The binder covers a mostly helical patch on Immunity protein 70 from Microbacteriaceae. Proline, isoleucine and alanine side chains give this surface a nonpolar character, with serines, a threonine and several acidic residues alongside.

Target sequence: MPSFRVGPISYTVGRADFLGSFFDTITVRLEDGSRGSRYPILASFYTAGELSSATAAIARDELRDVVDALSAFLPTDVVWDADDSTRRPPWGDEIAPSILTLADYHVTADGRRLHEVLDTALDASVRVQRPLRIA

Starting nanobody (VHH): QVKLEESGGGLVQAGGSLRLSCAASGRIFNILLMGWFRQTPGKERELVAAIIIIIGRTHYADSVKGRFTISRDNAKSTVYLQMNSLKPEDTAVYYCAAFLDGSSLAYWGPGTQVTVSS

The predicted pose of the binder on its target:
Amino acid sequence: MPSFRVGPISYTVGRADFLGSFFDTITVRLEDGSRGSRYPILASFYTAGELSSATAAIARDELRDVVDALSAFLPTDVVWDADDSTRRPPWGDEIAPSILTLADYHVTADGRRLHEVLDTALDASVRVQRPLRIA
Amino acid sequence: QVKLEESGGGLVQAGGSLRLSCAASGRIFNILLMGWFRQTPGKERELVAAIIIIIGRTHYADSVKGRFTISRDNAKSTVYLQMNSLKPEDTAVYYCAAFLDGSSLAYWGPGTQVTVSS
């Protein structure tokens, strides 16, 4: 249902709770539960559902650091619900053996790494000078 | 709304230095990011340097790394761009910008000319 959108360009993501899990994982694992304390541009993007093209390059730098930092975690460190660590993911508990780190846990509905799709959308926002939106 | 007032532009010889200032006033409580962009005739504005206001993290274009330094004074709601080792290629109109948390909305200053003579 959600997608990333830059003007007429749309990038497939998946379910809203799947997208939320990516950002909740950042908050819990990298920000000690305080959303935006380390990655405020990405946090603003998710919270507001939009980001200006002028700030997209800075968001790309944050995302690069997020990917690097999450690579030190296991895929089982994913956060499904930041409010209840015992809740299980709605898409099942099994993790494909090919997913080696937490950075790659989130795979879009069309089979791409979520962080790669987001980076592509951010680059497009910079190049065409249009906002990036979650639609 | 946010009002931005720039100062510090001018004419300088290559190798010289300038310091730009940008004071923000108005409804400044949700400014996420402030930065400097520059524009030459016939080209689009390009990001030069930015600072994330809450945490102080900086970002620089490759063409200015090591020569330019962005800094902030949160008490005065002001950001500065120290420009050292200036080159003729740095000649442009420099714009201050403020970007709000939770919006694609941005505010721009009127711009200040920087001219670097060879």

Numbering runs sequentially along each chain, not by an antibody scheme. All structures and binding changes here are computed, not measured. Mutations are always in the binder, and each round is compared with the baseline, the best design so far.

## Round 1: Four CDR3 positions

What does p.Leu100Val + p.Ser103Val + p.Ser104Asp + p.Leu105Phe do? Neither leucine makes steady contact, Ser103 grazes target Glu50, and Ser104 meets target Glu50, Ser52 and Pro131.

Prediction: The modelled interaction gets stronger, and this becomes the baseline. In a shifted pose, Val103 pairs backbones with target Ser52, Asp104 hydrogen-bonds to that serine, and Phe105 covers target Thr55 and Ile58. Any of these could contribute.

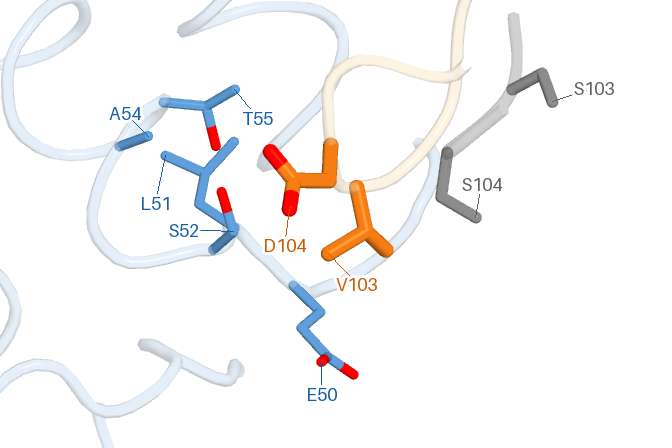
Mutations p.Ser103Val + p.Ser104Asp, old side chains gray and new orange, with target Glu50, Ser52 and Thr55 in blue. In every panel, a dashed line is a polar contact in that particular model; the text goes by what most predictions agree on, which may be fewer bonds.

## Round 2: Hydroxyls in CDR3

Gly102 hydrogen-bonds through its backbone to target Ser44, while Asp104 bonds to target Ser52. How does p.Gly102Thr + p.Asp104Tyr fare?

Prediction: It is disfavored by the calculation. Thr102 nestles against target Ile41 and Leu51, and Tyr104 bonds to target Glu50 instead. The accompanying pose shift may cost more than these contacts return.

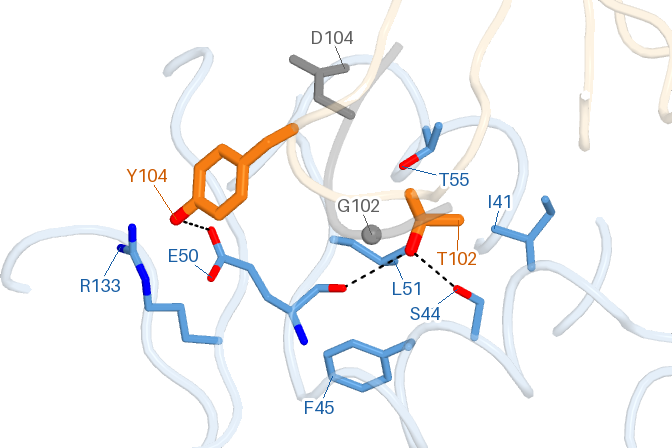
Mutations p.Gly102Thr + p.Asp104Tyr with target Ser44, Glu50 and Leu51.

## Round 3: Lysine and threonine

What about p.Arg57Lys + p.Gly102Thr? Arg57 bonds to the target's Arg38 backbone and forms a salt bridge with its Asp65; Gly102 bonds to target Ser44.

Prediction: Predicted affinity decreases sharply. Lys57 keeps the salt bridge but loses the backbone bond, and the pose again shifts. Preserving charge appears insufficient in this combination.

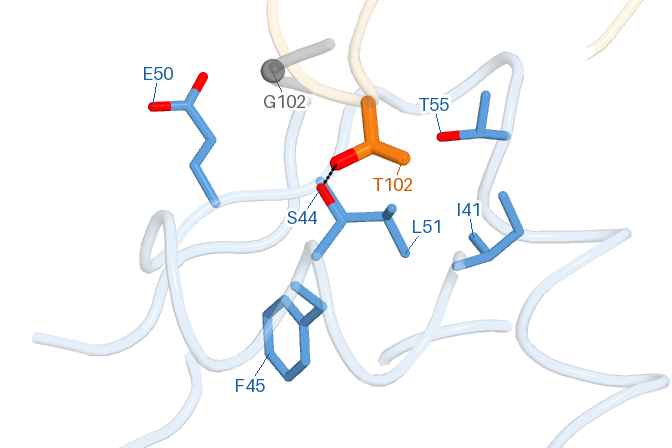
Mutation p.Gly102Thr with target Ile41, Ser44 and Leu51.

## Round 4: Aromatics across the loops

Leu32 and Ile52 rest on target Pro40, Arg57 pairs with target Asp65, and Asp104 bonds to target Ser52. What follows from p.Leu32Phe + p.Ile52Leu + p.Arg57Tyr + p.Asp104Tyr?

Prediction: The set is predicted to weaken binding greatly, and no reliable pose emerges. Replacing two polar anchors with rings is one possible cause.

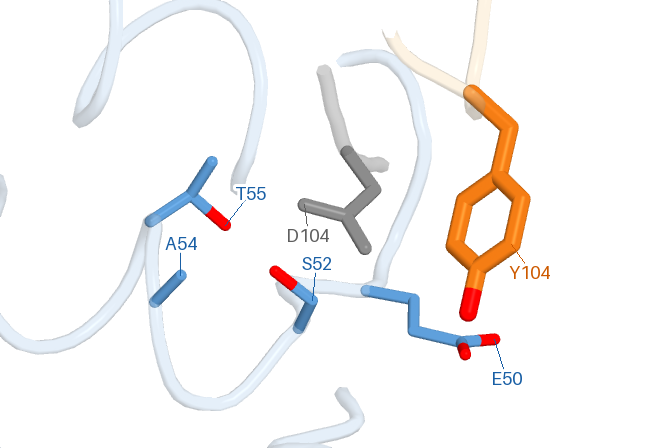
Mutation p.Asp104Tyr with target Glu50 and Ser52.

## Round 5: Aliphatic replacements

How does p.Ile52Leu + p.His59Ala + p.Val103Leu compare? Ile52 touches target Pro40, His59 bonds to target Asp61, and Val103 lies along target Glu50 to Ser52.

Prediction: It is predicted to be strongly deleterious. The binder cannot be placed with confidence, so blaming the lost histidine bond remains a guess.

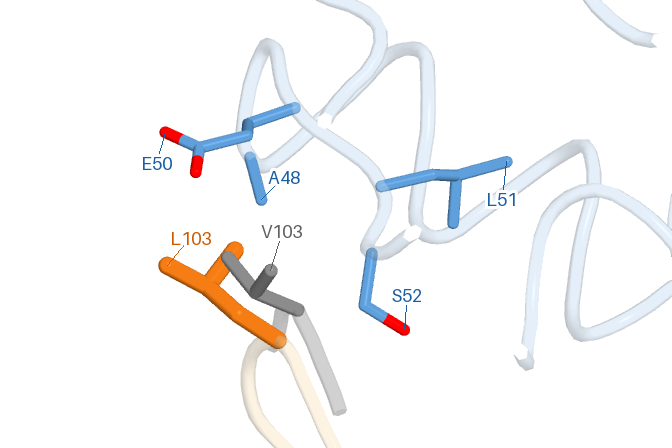
Mutation p.Val103Leu with target Glu50, Leu51 and Ser52.

## Round 6: Two amides

Asp101 brushes target Ser44, and Gly102 bonds to it. What does p.Asp101Gln + p.Gly102Asn change?

Prediction: The modelled interaction gets weaker. Asn102 keeps the backbone bond, Gln101 finds no steady partner, and Val103 loses packing against target Ser52. The loop may need glycine's flexibility.

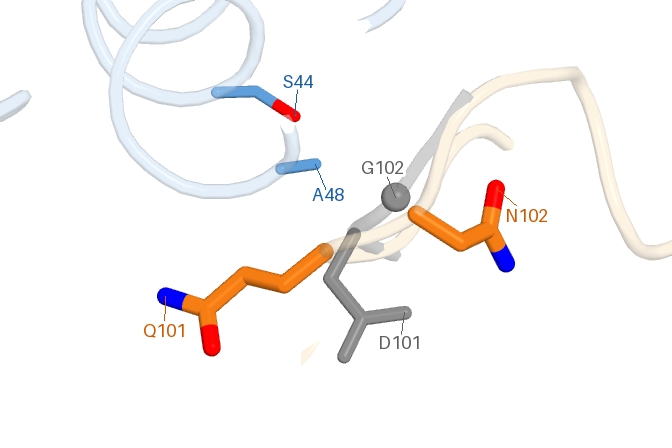
Mutations p.Asp101Gln + p.Gly102Asn with target Ser44 and Ala48.

## Round 7: Charge in CDR3

At the same pair beside target Ser44, what does p.Asp101Ala + p.Gly102Arg do?

Prediction: Predicted affinity decreases steeply. Ala101 makes no lasting contact and Arg102 only skims the surface. Val103 loses its backbone pairing with target Ser52, a plausible source of the penalty.

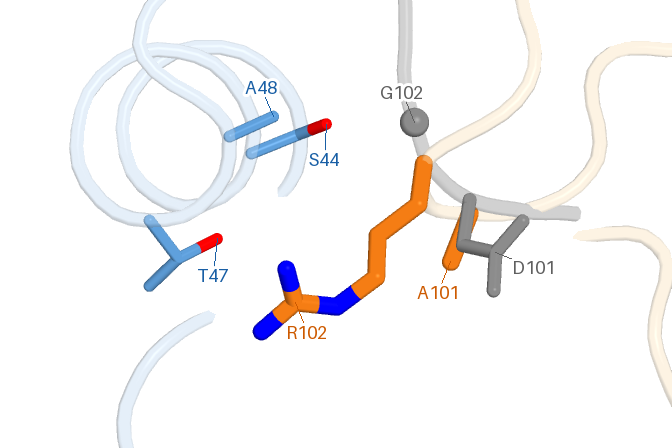
Mutations p.Asp101Ala + p.Gly102Arg with target Ser44, Thr47 and Ala48.

## Round 8: Size and charge

Ile52 touches target Pro40, Arg57 pairs with target Asp65, and Asp101 grazes target Ser44. Where does p.Ile52Trp + p.Arg57Gln + p.Asp101Arg lead?

Prediction: The calculation strongly disfavors it and finds no trustworthy pose. Crowding by tryptophan or removal of the salt bridge could be responsible.

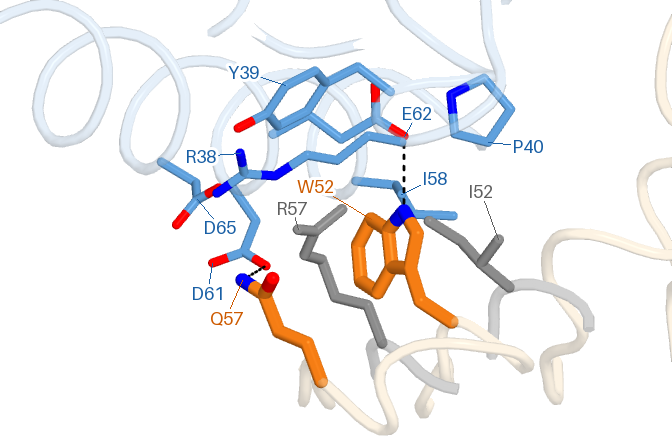
Mutations p.Ile52Trp + p.Arg57Gln with target Arg38, Pro40 and Asp65.

## Round 9: Smaller polar side chains

What happens with p.Ile52Thr + p.Phe99Asn? Ile52 rests on target Pro40, and Phe99 on target Ile41, Ser44 and Thr55.

Prediction: The pair is predicted to strengthen binding and joins the baseline. Thr52 only grazes target Ile58, while Asn99 hydrogen-bonds to target Thr55. That hydroxyl may prefer an amide partner to a ring, though neither mutation is tested alone.

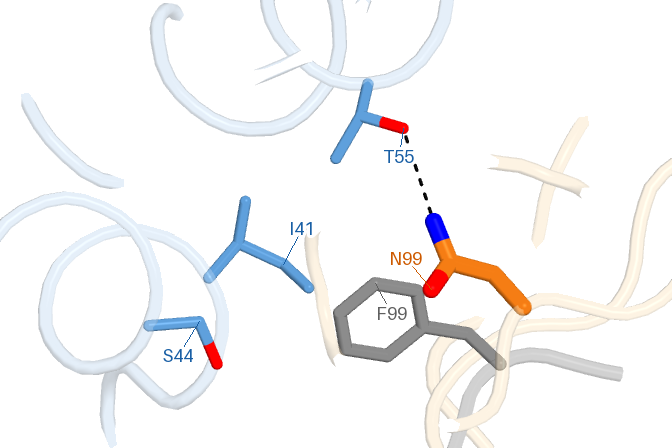
Mutation p.Phe99Asn with target Ile41, Ser44 and Thr55.

## Round 10: Two CDR2 positions

Thr52 brushes target Ile58, and Ile54 has no steady partner. Does p.Thr52Val + p.Ile54Leu alter the picture?

Prediction: It is predicted to be roughly neutral, so the baseline stays. Val52 just reaches target Pro40, and Leu54 remains unengaged. Arg57 trades target Asp65 for Glu62, perhaps an even exchange.

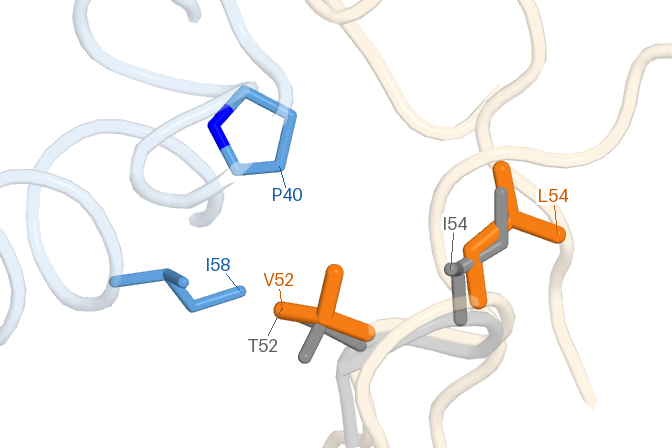
Mutations p.Thr52Val + p.Ile54Leu with target Pro40 and Ile58.

## Round 11: Branched side chains

And p.Met34Ile + p.Thr52Val + p.Ile55Thr? Met34 lacks steady target contact, Thr52 grazes target Ile58, and Ile55 leans on target Arg38.

Prediction: Predicted affinity increases, and all three carry forward. Binder Thr55 retains the Arg38 contact, Val52 settles on target Pro40, and the unchanged Ile54 now meets target Ser37 and Pro40. CDR2 may sit more snugly, but round 10 cautions against crediting valine alone.

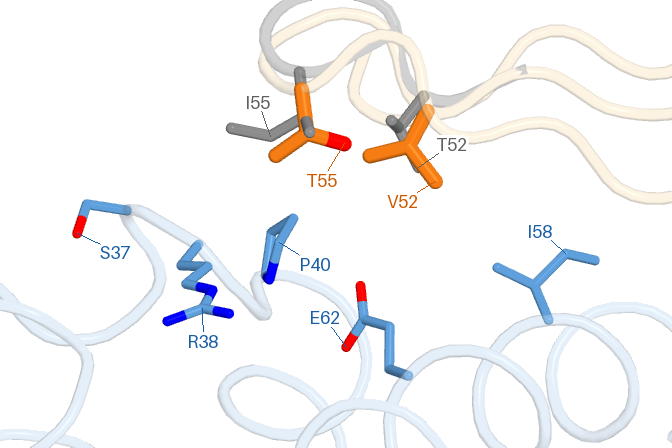
Mutations p.Thr52Val + p.Ile55Thr with target Ser37, Arg38 and Pro40.

## Round 12: All three loops

Leu33 contacts target Ile41 and Ile58, binder Thr55 meets target Arg38, Arg57 pairs with target Asp65, and Gly102 now only skims the surface. How does p.Leu33Ala + p.Thr55Arg + p.Arg57Lys + p.Gly102Thr fare?

Prediction: The modelled interaction gets much weaker. Arg55 and Lys57 keep the same partners and Thr102 touches target Ser44, but Ala33 reaches neither isoleucine. Lost hydrophobic packing probably contributes.

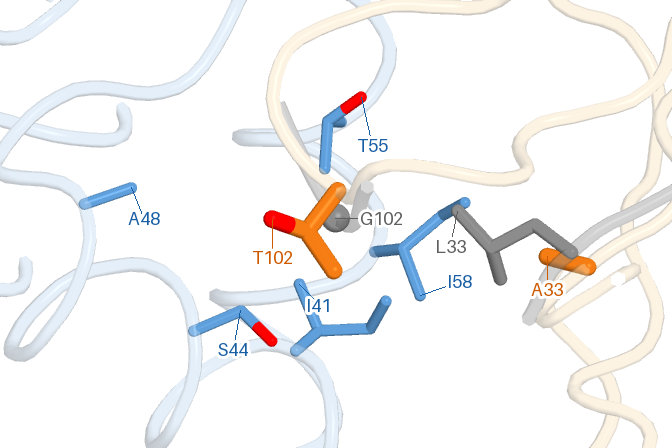
Mutations p.Leu33Ala + p.Gly102Thr with target Ile41, Ser44 and Ile58.

## Round 13: Rings in CDR3

What comes of p.His59Asn + p.Gly102Tyr + p.Val103His? His59 contacts target Ala57, Ile58 and Asp61, Gly102 grazes target Ser44, and Val103 pairs backbones with target Ser52.

Prediction: This is predicted to weaken binding markedly. Tyr102 reaches target Pro40, while Val52 loses it. His103 adds hydrogen bonds but lacks the backbone pairing, and Asn59 packs less widely. The new contacts seem to displace more useful ones.

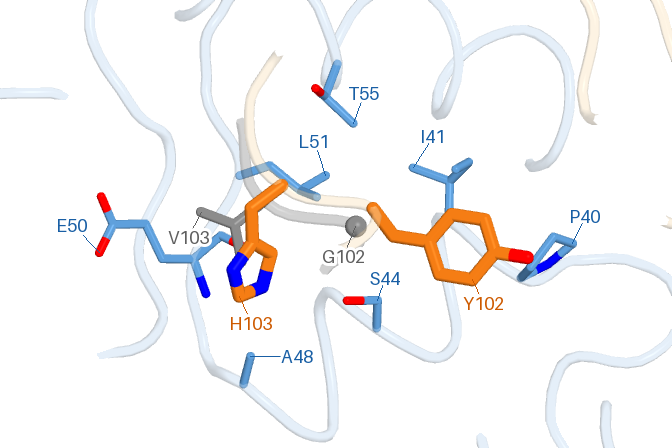
Mutations p.Gly102Tyr + p.Val103His with target Pro40, Ser44 and Glu50.

## Round 14: Valine and tyrosine

Ala50 sits against target Ile58, and Asp104 bonds to target Ser52. What does p.Ala50Val + p.Asp104Tyr bring?

Prediction: It is heavily disfavored by the calculation. Val50 keeps its contact, but Tyr104 has no steady partner. The missing hydrogen bond and rearranged CDR2 packing may both matter.

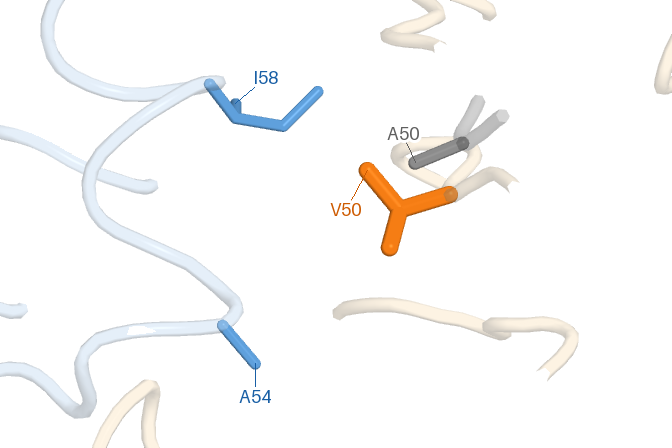
Mutation p.Ala50Val with target Ala54 and Ile58.

## Round 15: CDR2 and CDR3 together

How about p.Arg57Tyr + p.Asn99Leu + p.Asp104Ser + p.Phe105Trp? The old residues contact target Asp65, Thr55, Ser52 and Ala54, respectively.

Prediction: A large decrease in predicted affinity follows, with no dependable pose to inspect. Tyrosine cannot form the salt bridge, nor leucine a side-chain hydrogen bond, which may account for it.

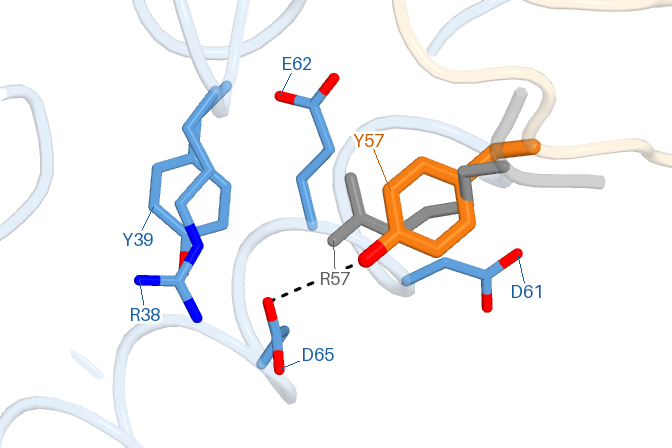
Mutation p.Arg57Tyr with target Arg38, Glu62 and Asp65.

## Round 16: Charges and small side chains

Arg57, His59 and Asn99 engage target Asp65, Asp61 and Thr55, respectively, while Gly102 brushes the surface. What does p.Arg57Lys + p.His59Asp + p.Asn99Thr + p.Gly102Ala do?

Prediction: The combination is predicted to be highly deleterious. Lys57 keeps the salt bridge and Ala102 gains backbone bonds, but Thr99 loses contact. Asp59 sits near target Asp61, where like charges probably repel.

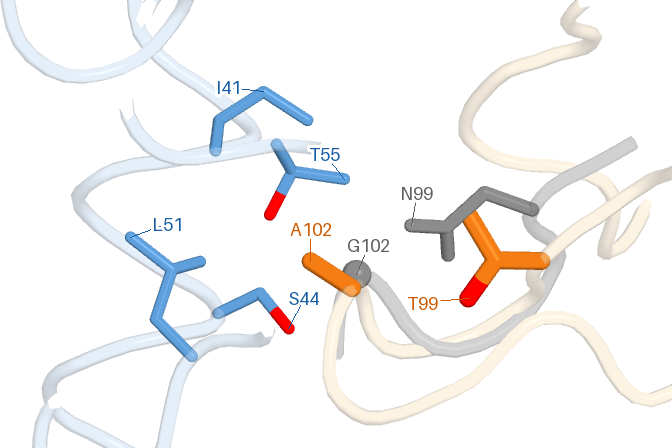
Mutations p.Asn99Thr + p.Gly102Ala with target Ile41 and Thr55.

## What this target wants

The best design combines rounds 1, 9 and 11 and is predicted to bind much more strongly than the start, with a confidently modelled interface.

Final sequence: QVKLEESGGGLVQAGGSLRLSCAASGRIFNILLIGWFRQTPGKERELVAAIVIITGRTHYADSVKGRFTISRDNAKSTVYLQMNSLKPEDTAVYYCAANVDGVDFAYWGPGTQVTVSS

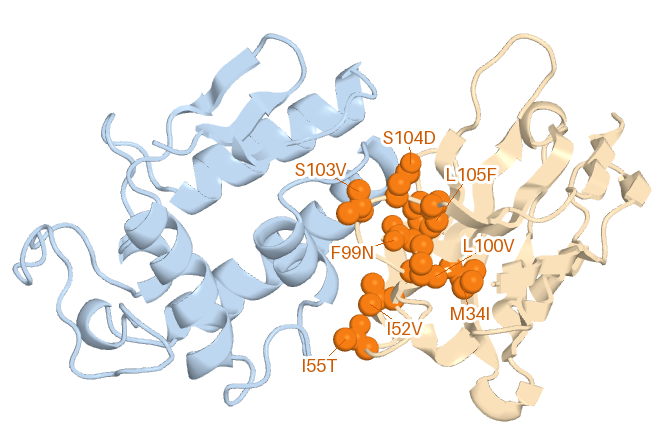
The final complex, target pale blue and binder pale orange, with side chains that differ from the start as orange spheres.

The predictions favor nonpolar cover for the target's nonpolar residues: binder Leu33 and Ala50 on target Ile58, Val52 and Ile54 on target Pro40, and Phe37, Leu47 and Phe105 on target Ala54. They also favor matched polar partners: Arg57 and His59 facing target Asp65 and Asp61, the Asn99 amide at target Thr55, and both Asp104 and the backbone of a compact Val103 at target Ser52.

Every variant that replaces binder Gly102 or Arg57 is disfavored, as are those with tyrosine at 104, alanine at 33 or an acid at 59. These mutations all come in combinations, so individual blame is uncertain. Overall, the calculation favors keeping the polar anchors and the glycine in CDR3 over adding bulk at those positions.